Interviewer: The target is 7,8-dihydroneopterin aldolase from Moraxellaceae: MDKVLIEGLRVNAVIGVFDWERQIEQPILIDIVMLVDTRAAAVSDDLNDAVNYALASEQITELTQSLQPQLLETLADRLAEMLLNNYPTVESVQVRVKKPLAVKSAQAVGIEIIRERHALLARSGK

The starting binder is a nanobody: QVQLVESGGGLVQVGGSLRLSCVVSGSVRFINRMGWYRQAPGKRREMVADINYNGRTTYAGSVKGRFTISRDNAKKTSYLQMNNVKPEDTGVYYCRLNYLEIYWGQGTQVTVSS

Modelled complex:
């Protein structure tokens, strides 16, 4: 399955459980992999047949900043759900979210999740 | 806060036409996808029409050729033009917005009479 990538998207946002984290914005590094068949777009050369990764990056930024989540798990899950809902040709989304400033001795700490379209439908009971 | 308000529902004769509108209010900078769903009594809510960010439309087979979805991004509004309506089109019509979350309107009743 072909992949559409967003790599190293940097978003400054409120994230974390501690009082001091709720008072500041931290950089969050976001990597996205969307599994999608790109053959139709390749034939047509038409944006309507492609995933608009520029728009997706704007949506990711806005959700991350408005959500102000406590947990990386919450942010990653919400980003994956939003992408699957907004880009119906995408079958699977991998979301990696990292906090580069959370642990001084680490380059970053974070999580990486995978969400699939069929699992999204089952979770909502539709 | 994001709200969707449907209007234009009511009574329409078989073979007639009706236009539904859905206005988005609140802080929405970009409308990705909008759709219209309907629910008849005792039945599940079903998709009727959908329009995505690039204007591509999708229709349920039962309404294709009779209904047209459109959008006006400047007015943050979606329209459903219902032509040649049939008794099976009777139900509550709901607007759906896919933005950062999924939002639903309150619904508007459409009743097709013979």
């Amino acid at each position: 399955m072909d992949k559409v990538l967003i790599e190293g998207l940097r978003v400054n946002a409120v994230i974390g459980v501690f009082d001091w984290e709720r008072q500041i914005e931290q950089p969050i590094l976001i990597d996205i992999v969307m599994l999608v068949d790109t053959r139709a777009a390749a034939v047509s050369d038409d944006l309507n047949d492609a995933v608009n990764y520029a728009l997706a990056s704007e949506q990711i930024t806005e959700l991350t900043q408005s959500l102000q989540p406590q947990l990386l798990e919450t942010l990653a899950d919400r980003l994956a759900e939003m992408l699957l809902n907004n880009y119906p040709t995408v079958e699977s989304v991998q979301v990696r979210v990292k906090k580069p400033l959370a642990v001084k001795s680490a380059q970053a700490v974070g999580i990486e999740i995978i969400r699939e379209r069929h699992a999204l439908l089952a979770r909502s009971g539709k | 806060q994001v709200q969707l308000v449907e209007s234009g529902g009511g009574l329409v004769q078989v073979g007639g036409s009706l236009r539904l509108s859905c206005v988005v209010s609140g802080s929405v900078r970009f409308i990705n996808r909008m759709g219209w769903y309907r629910q008849a009594p005792g039945k599940r809510r079903e998709m009727v029409a959908d329009i995505n960010y690039n204007g591509r439309t999708t229709y349920a087979g039962s309404v294709k050729g009779r209904f047209t979805i459109s959008r006006d991004n400047a007015k943050k509004t979606s329209y459903l033009q219902m032509n040649n309506v049939k008794p099976e089109d009777t139900g509550v019509y709901y607007c759906r917005l896919n933005y950062l979350e999924i939002y639903w309107g309150q619904g508007t009743q459409v009743t097709v009479s013979s």

Where do they meet?

Designer: On a mostly helical surface of the target, with acidic Asp46, Asp49, Glu58 and Glu62, hydrophobic Leu47, Leu55 and Leu63, and a stretch from Arg78 to Pro88. All three of the binder's CDR loops reach it. Numbering is sequential along each chain, with no antibody scheme. Every structure and binding effect here is computed, and none is measured. Each step is compared with the baseline, the best design so far.

Interviewer: The binder's Leu100, in CDR3, rests against the target's Glu62 and Leu63. Could Leu100Phe give a tighter hold?

Designer: No, the predicted hold is far looser, with no reliable bound arrangement. Perhaps a rigid aromatic ring fits poorly where the smaller leucine sits against the helix.

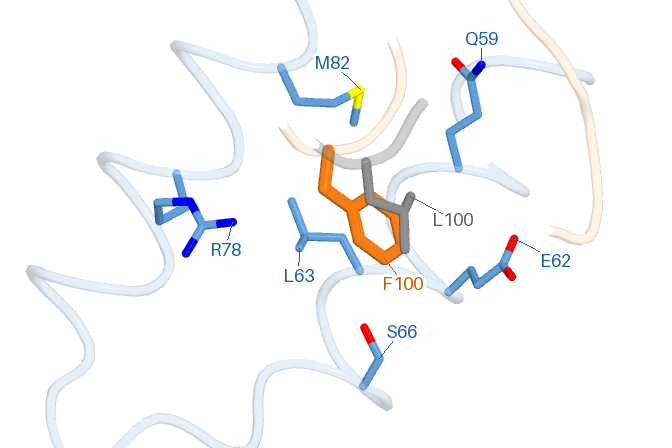
Leu100Phe near the target's Glu62 and Leu63, with the old side chain gray, the new one orange and target residues blue. In every panel, a dashed line is a polar contact in that particular model; a bond that most other predictions lack is treated as absent in the text.

Interviewer: In the binder's CDR1, Phe30 touches the target's Leu55, while Arg33 hydrogen-bonds to the Asn85 backbone and lies against Asn86 and Pro88. Does Phe30Asn + Arg33Tyr push affinity up or down?

Designer: Neither direction, the prediction suggests. Asn30 keeps the target's Leu55 and hydrogen-bonds to Glu58 and, through its backbone, Gln59. Tyr33 retains only Pro88. Polar gains may offset the losses, and the baseline stays.

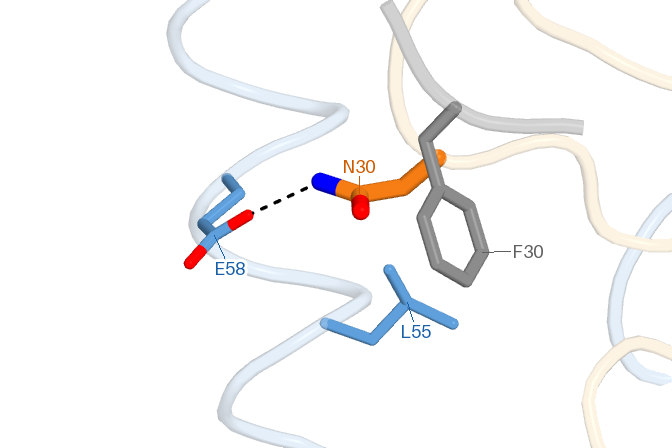
Phe30Asn beside the target's Leu55 and Glu58.

Interviewer: The binder's Arg33 still meets the target's Asn85, Asn86 and Pro88, while its own Asn52, in CDR2, has no lasting contact. How would you describe the impact of Arg33Leu + Asn52Ser?

Designer: Negligible, as predicted, so neither is kept. Leu33 touches the target's Pro88 and Ser52 makes no steady contact. The binder's Arg56 loses its salt bridge, but Asn32 gains packing against the target's Leu55 and Tyr87, which may compensate.

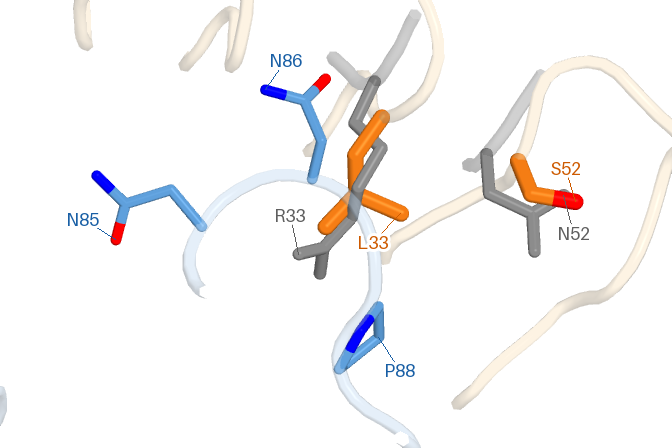
Arg33Leu + Asn52Ser with the target's Asn85, Asn86 and Pro88.

Interviewer: The binder's Tyr53, in CDR2, hydrogen-bonds to the target's Ala50 backbone and contacts its Asn52, Leu55 and Tyr87. Evaluate the effect of Tyr53Pro.

Designer: Predicted affinity increases, and this becomes the baseline. Pro53 touches only the target's Leu55. Some backbone hydrogen bonds disappear, while the binder's Asn52 gains a bond to the target's Asn48. The contacts alone don't explain the gain, though proline may stiffen the loop in a shape that fits.

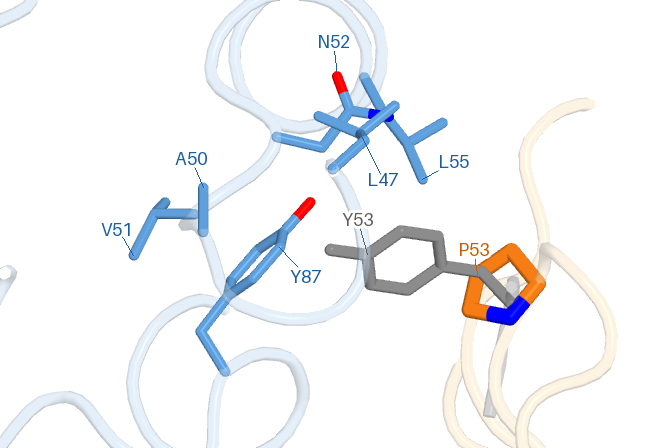
Tyr53Pro among the target's Ala50, Asn52, Leu55 and Tyr87.

Interviewer: In the same loop, Asn54 now just grazes the target's Leu47 and Asn48. The binder's Arg56 forms salt bridges with Asp46 and Asp49 and leans on Asn48. Does Asn54Gln + Arg56Lys make a weaker binder?

Designer: No, a stronger one in the prediction, and both carry forward. Gln54 settles against the target's Leu47, while Lys56 keeps Asn48 and Asp49 but loses Asp46. Glutamine's extra reach may help, but the substitutions can't be judged separately.

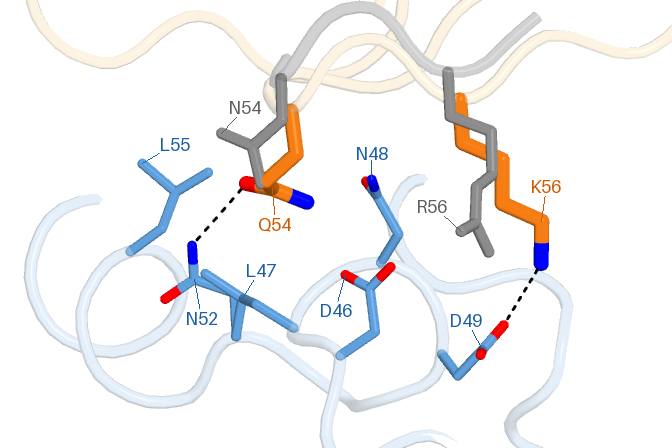
Asn54Gln + Arg56Lys facing the target's Asp46, Leu47, Asn48 and Asp49.

Interviewer: The binder's Arg33 lies against the target's Asn86 and Pro88, and Pro53 against Leu55. Could Arg33Ser + Pro53Tyr tighten the hold?

Designer: No, the modelled hold is looser, so the baseline stands. Ser33 has no lasting contact, Tyr53 touches just the target's Leu55, and the binder's Asn32 loses its hydrogen bonds to Gln59 and Tyr87. Giving up proline probably costs something, given the earlier step, and serine's short reach may too.

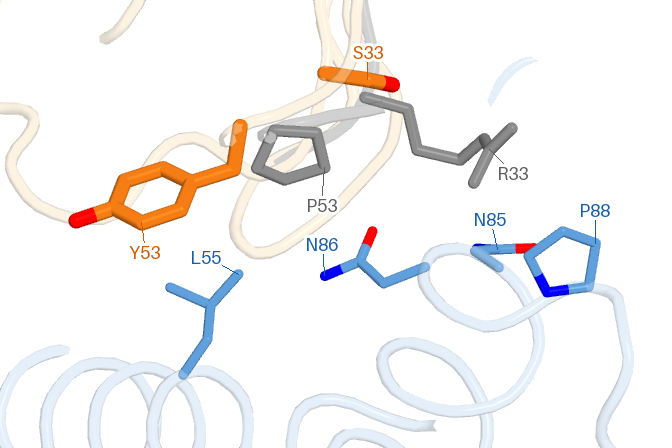
Arg33Ser + Pro53Tyr near the target's Leu55, Asn86 and Pro88.

Interviewer: The binder's Arg29, in CDR1, lies against the target's Glu62. I'd welcome your opinion on which way Arg29Pro moves affinity.

Designer: Down, and sharply, in the prediction. Pro29 hardly reaches the target's Glu62, and the binder's Phe30 and Asn32 lose hydrogen bonds to Gln59 and Tyr87, respectively. Proline removes a positive charge beside an acid and restricts the backbone, which may distort this loop.

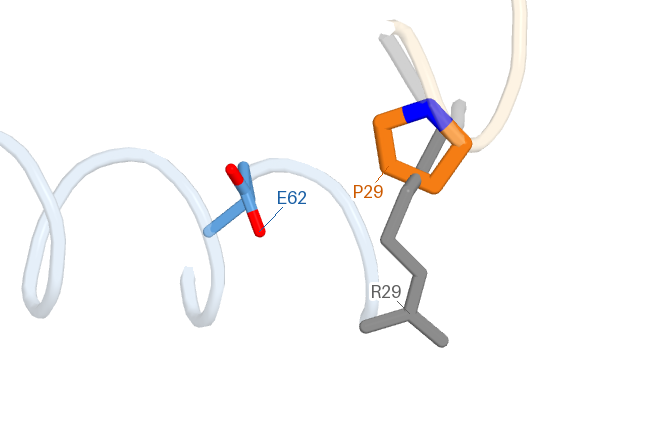
Arg29Pro next to the target's Glu62.

Interviewer: The binder's Asn32 hydrogen-bonds to the target's Gln59 and Tyr87 and touches Asn86. What is the impact of Asn32Asp?

Designer: Strongly negative, by the prediction. Asp32 keeps the target's Gln59 and Asn86 but loses the Tyr87 bond. The shape is nearly identical, so the likely causes are the missing hydrogen-bond donor and a negative charge brought toward an acidic surface.

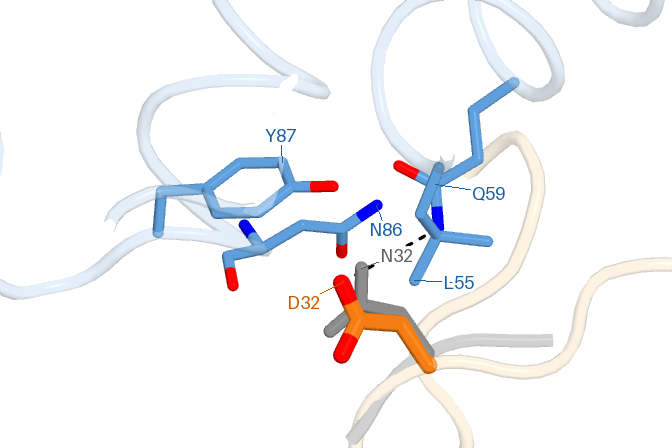
Asn32Asp with the target's Gln59, Asn86 and Tyr87.

Interviewer: The binder's Ile31 only brushes the target's Leu55 and Gln59, while Lys56 touches Asn48 and pairs with Asp49. Evaluate Ile31Val + Lys56Phe.

Designer: Predicted affinity falls steeply, and no dependable complex emerges. Phenylalanine cannot form a salt bridge, which makes it the likelier cause, though valine may contribute.

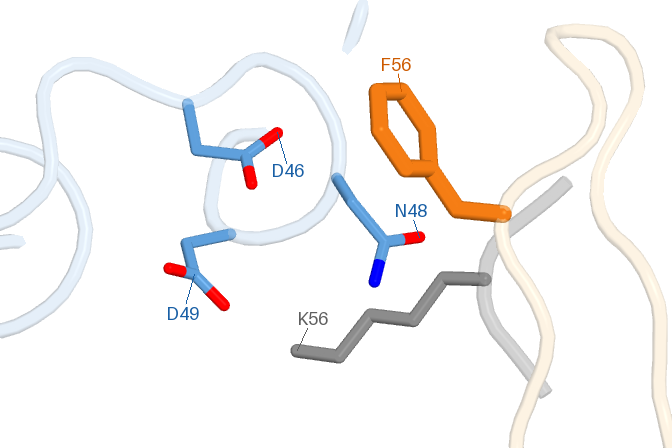
Lys56Phe by the target's Asp46, Asn48 and Asp49.

Interviewer: The binder's Phe30 contacts the target's Leu55 and Glu58, with a backbone hydrogen bond to Gln59. Ile102, in CDR3, rests on the target's Asn85. Does Phe30Thr + Ile102Pro weaken binding?

Designer: Yes, it is predicted to be much weaker, with the binder's placement uncertain. Threonine offers less surface and proline could bend CDR3. Since asparagine was tolerated at position 30 in an earlier pair, losing the ring may not be the whole explanation.

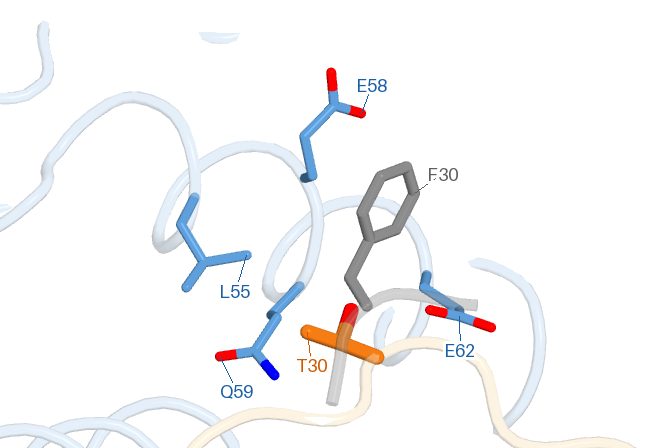
Phe30Thr laid onto the earlier design's pose, near the target's Leu55, Glu58, Gln59 and Glu62.

Interviewer: The binder's Met34, in CDR1, makes no steady target contact, and Lys56 still meets the target's Asn48 and Asp49. Could Met34Glu + Lys56Arg give a tighter hold?

Designer: Yes, a tighter predicted hold, and this is the new baseline. Arg56 bridges both Asp46 and Asp49 on the target, as its broad charged tip allows. Glu34 has no lasting contact, but CDR1 rearranges: Arg29 gains a salt bridge to the target's Glu62, while Phe30 and Asn32 lose hydrogen bonds to Gln59. Either substitution could be responsible.

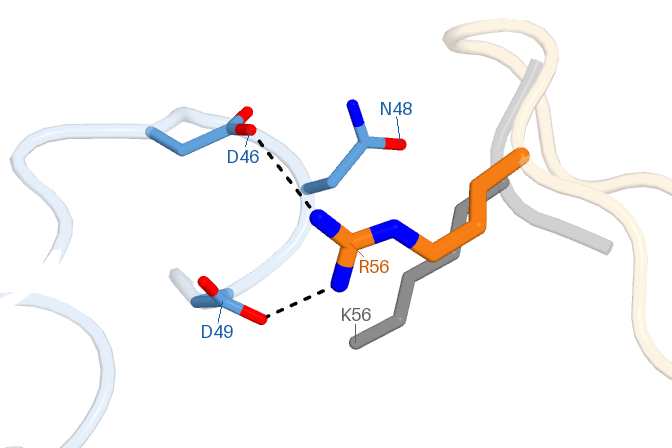
Lys56Arg facing the target's Asp46, Asn48 and Asp49.

Interviewer: Now the binder's Arg33 touches the target's Pro88, and Arg56 engages Asp46, Asn48 and Asp49. Does Arg33Thr + Arg56Ile send affinity up or down?

Designer: Far down, in the prediction, with no trustworthy docking. Position 33 has tolerated losing its charge before, so I suspect isoleucine more, since it leaves the target's aspartates without their partner.

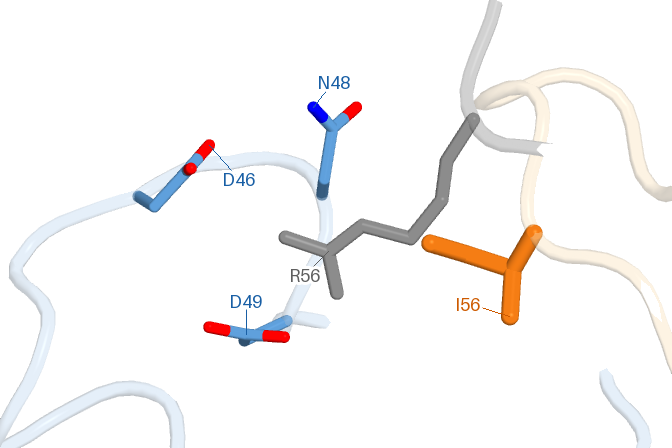
Arg56Ile beside the target's Asp46, Asn48 and Asp49.

Interviewer: The binder's Phe30 now spans the target's Leu55, Glu58, Gln59 and Glu62. In CDR3, the Tyr99 backbone hydrogen-bonds to the target's Asn86. How would you describe the impact of Phe30His + Tyr99Asn?

Designer: Very negative, as computed, and the binder finds no convincing position. Histidine may cover that helix less well, and tyrosine may support the shape of CDR3. Their shares can't be separated.

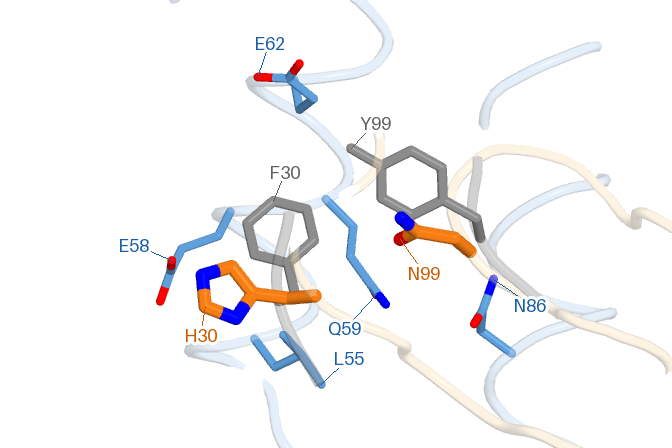
Phe30His + Tyr99Asn laid onto the earlier design's pose, with the target's Leu55, Glu58, Gln59, Glu62 and Asn86.

Interviewer: The binder's Arg33 sits on the target's Pro88, and the binder's Asn52 hydrogen-bonds to the target's Asn48. Evaluate Arg33Tyr + Asn52Gln.

Designer: Predicted affinity drops greatly. Tyr33 contacts the target's Asn86 and Pro88, and Gln52 trades Asn48 for Pro88. The binder's Pro53 now meets Asn86 and Tyr87, and Arg56 loses both salt bridges. CDR2 seems to have shifted. Tyr33 was tolerated earlier, which points toward glutamine, though that was another baseline.

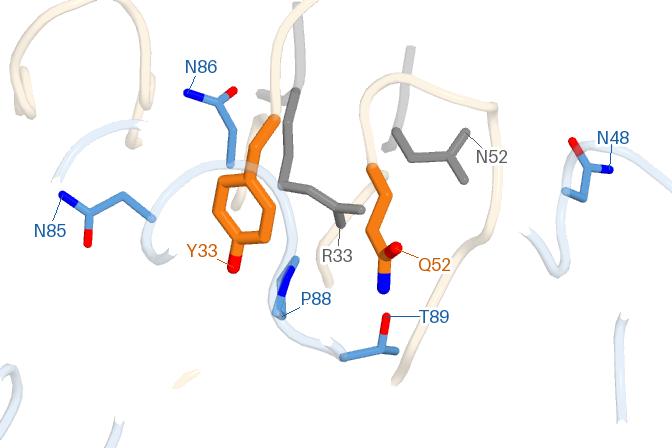
Arg33Tyr + Asn52Gln near the target's Asn48, Asn86 and Pro88.

Interviewer: In the baseline, Arg56 pairs with the target's two aspartates and Ile102 rests on its Asn85. Does Arg56Val + Ile102Gly make a weaker binder?

Designer: Yes, far weaker by prediction, without a credible bound structure. Valine removes the charge, while glycine removes the side chain and may loosen CDR3. Both could matter.

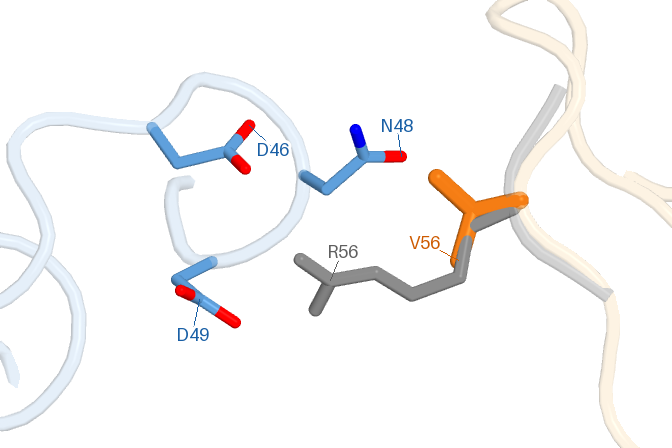
Arg56Val laid onto the earlier design's pose, by the target's Asp46, Asn48 and Asp49.

Interviewer: With those same residues and contacts, could Arg56Lys + Ile102Leu tighten the hold?

Designer: No, the predicted hold stays similar, so the baseline remains. Lys56 keeps the target's Asn48 and Asp49, and Leu102 still rests on Asn85. Preserving charge and hydrophobic bulk appears sufficient, so the Asp46 salt bridge may be dispensable.

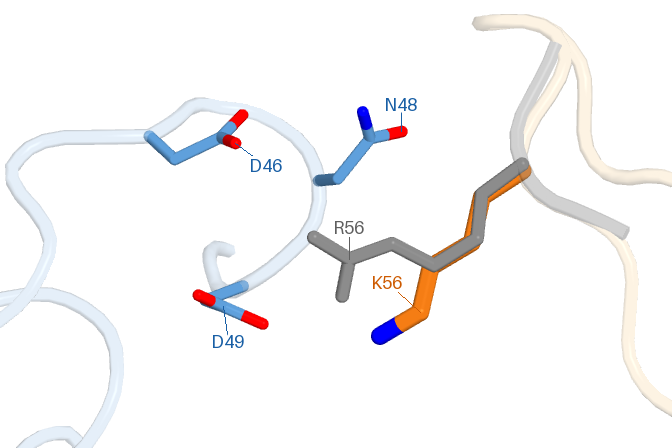
Arg56Lys with the target's Asp46, Asn48 and Asp49.

Interviewer: Which design comes out best?

Designer: The one carrying Met34Glu + Tyr53Pro + Asn54Gln, with position 56 back to arginine. It is predicted to bind far better than the start, with moderate confidence in the interface.

Its sequence is: QVQLVESGGGLVQVGGSLRLSCVVSGSVRFINREGWYRQAPGKRREMVADINPQGRTTYAGSVKGRFTISRDNAKKTSYLQMNNVKPEDTGVYYCRLNYLEIYWGQGTQVTVSS

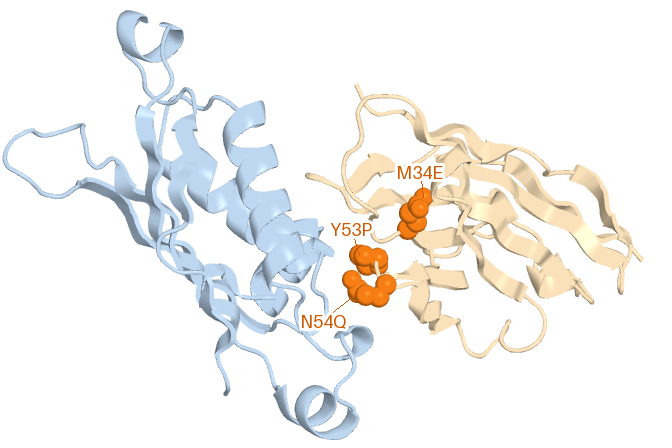
The final complex, with the target pale blue, the binder pale orange and side chains that differ from the start as orange spheres.

Interviewer: What does this target want from a binder?

Designer: The predictions favor positive charge facing its acids: arginine or lysine at binder position 56 by Asp49, and Arg29 by Glu62. In CDR2 they favor Asn52 bonding to the target's Asn48 and compact Pro53 on Leu55. Gln54, on Leu47, and Glu34 belong to the best design, but neither was tried alone.

Along the target's central helix, the favored design lays Phe30 across Leu55 to Glu62 and fits Leu100 against Gln59, Glu62 and Leu63. The rest of CDR3 supplies hydrogen bonds from Asn98 and Tyr99 to the target's Asn85 and Asn86, a salt bridge from Glu101 to Arg78, and isoleucine or leucine at 102 against Asn85. Binder position 33, over Pro88, seems more forgiving, though pairs placing serine or threonine there fared poorly.

The clearest things to avoid, by these predictions, are proline at 29, aspartate at 32 and phenylalanine at 100. Hydrophobic residues at 56, glutamine at 52, and proline or glycine at 102 also look unfavorable, though each was seen only alongside another substitution.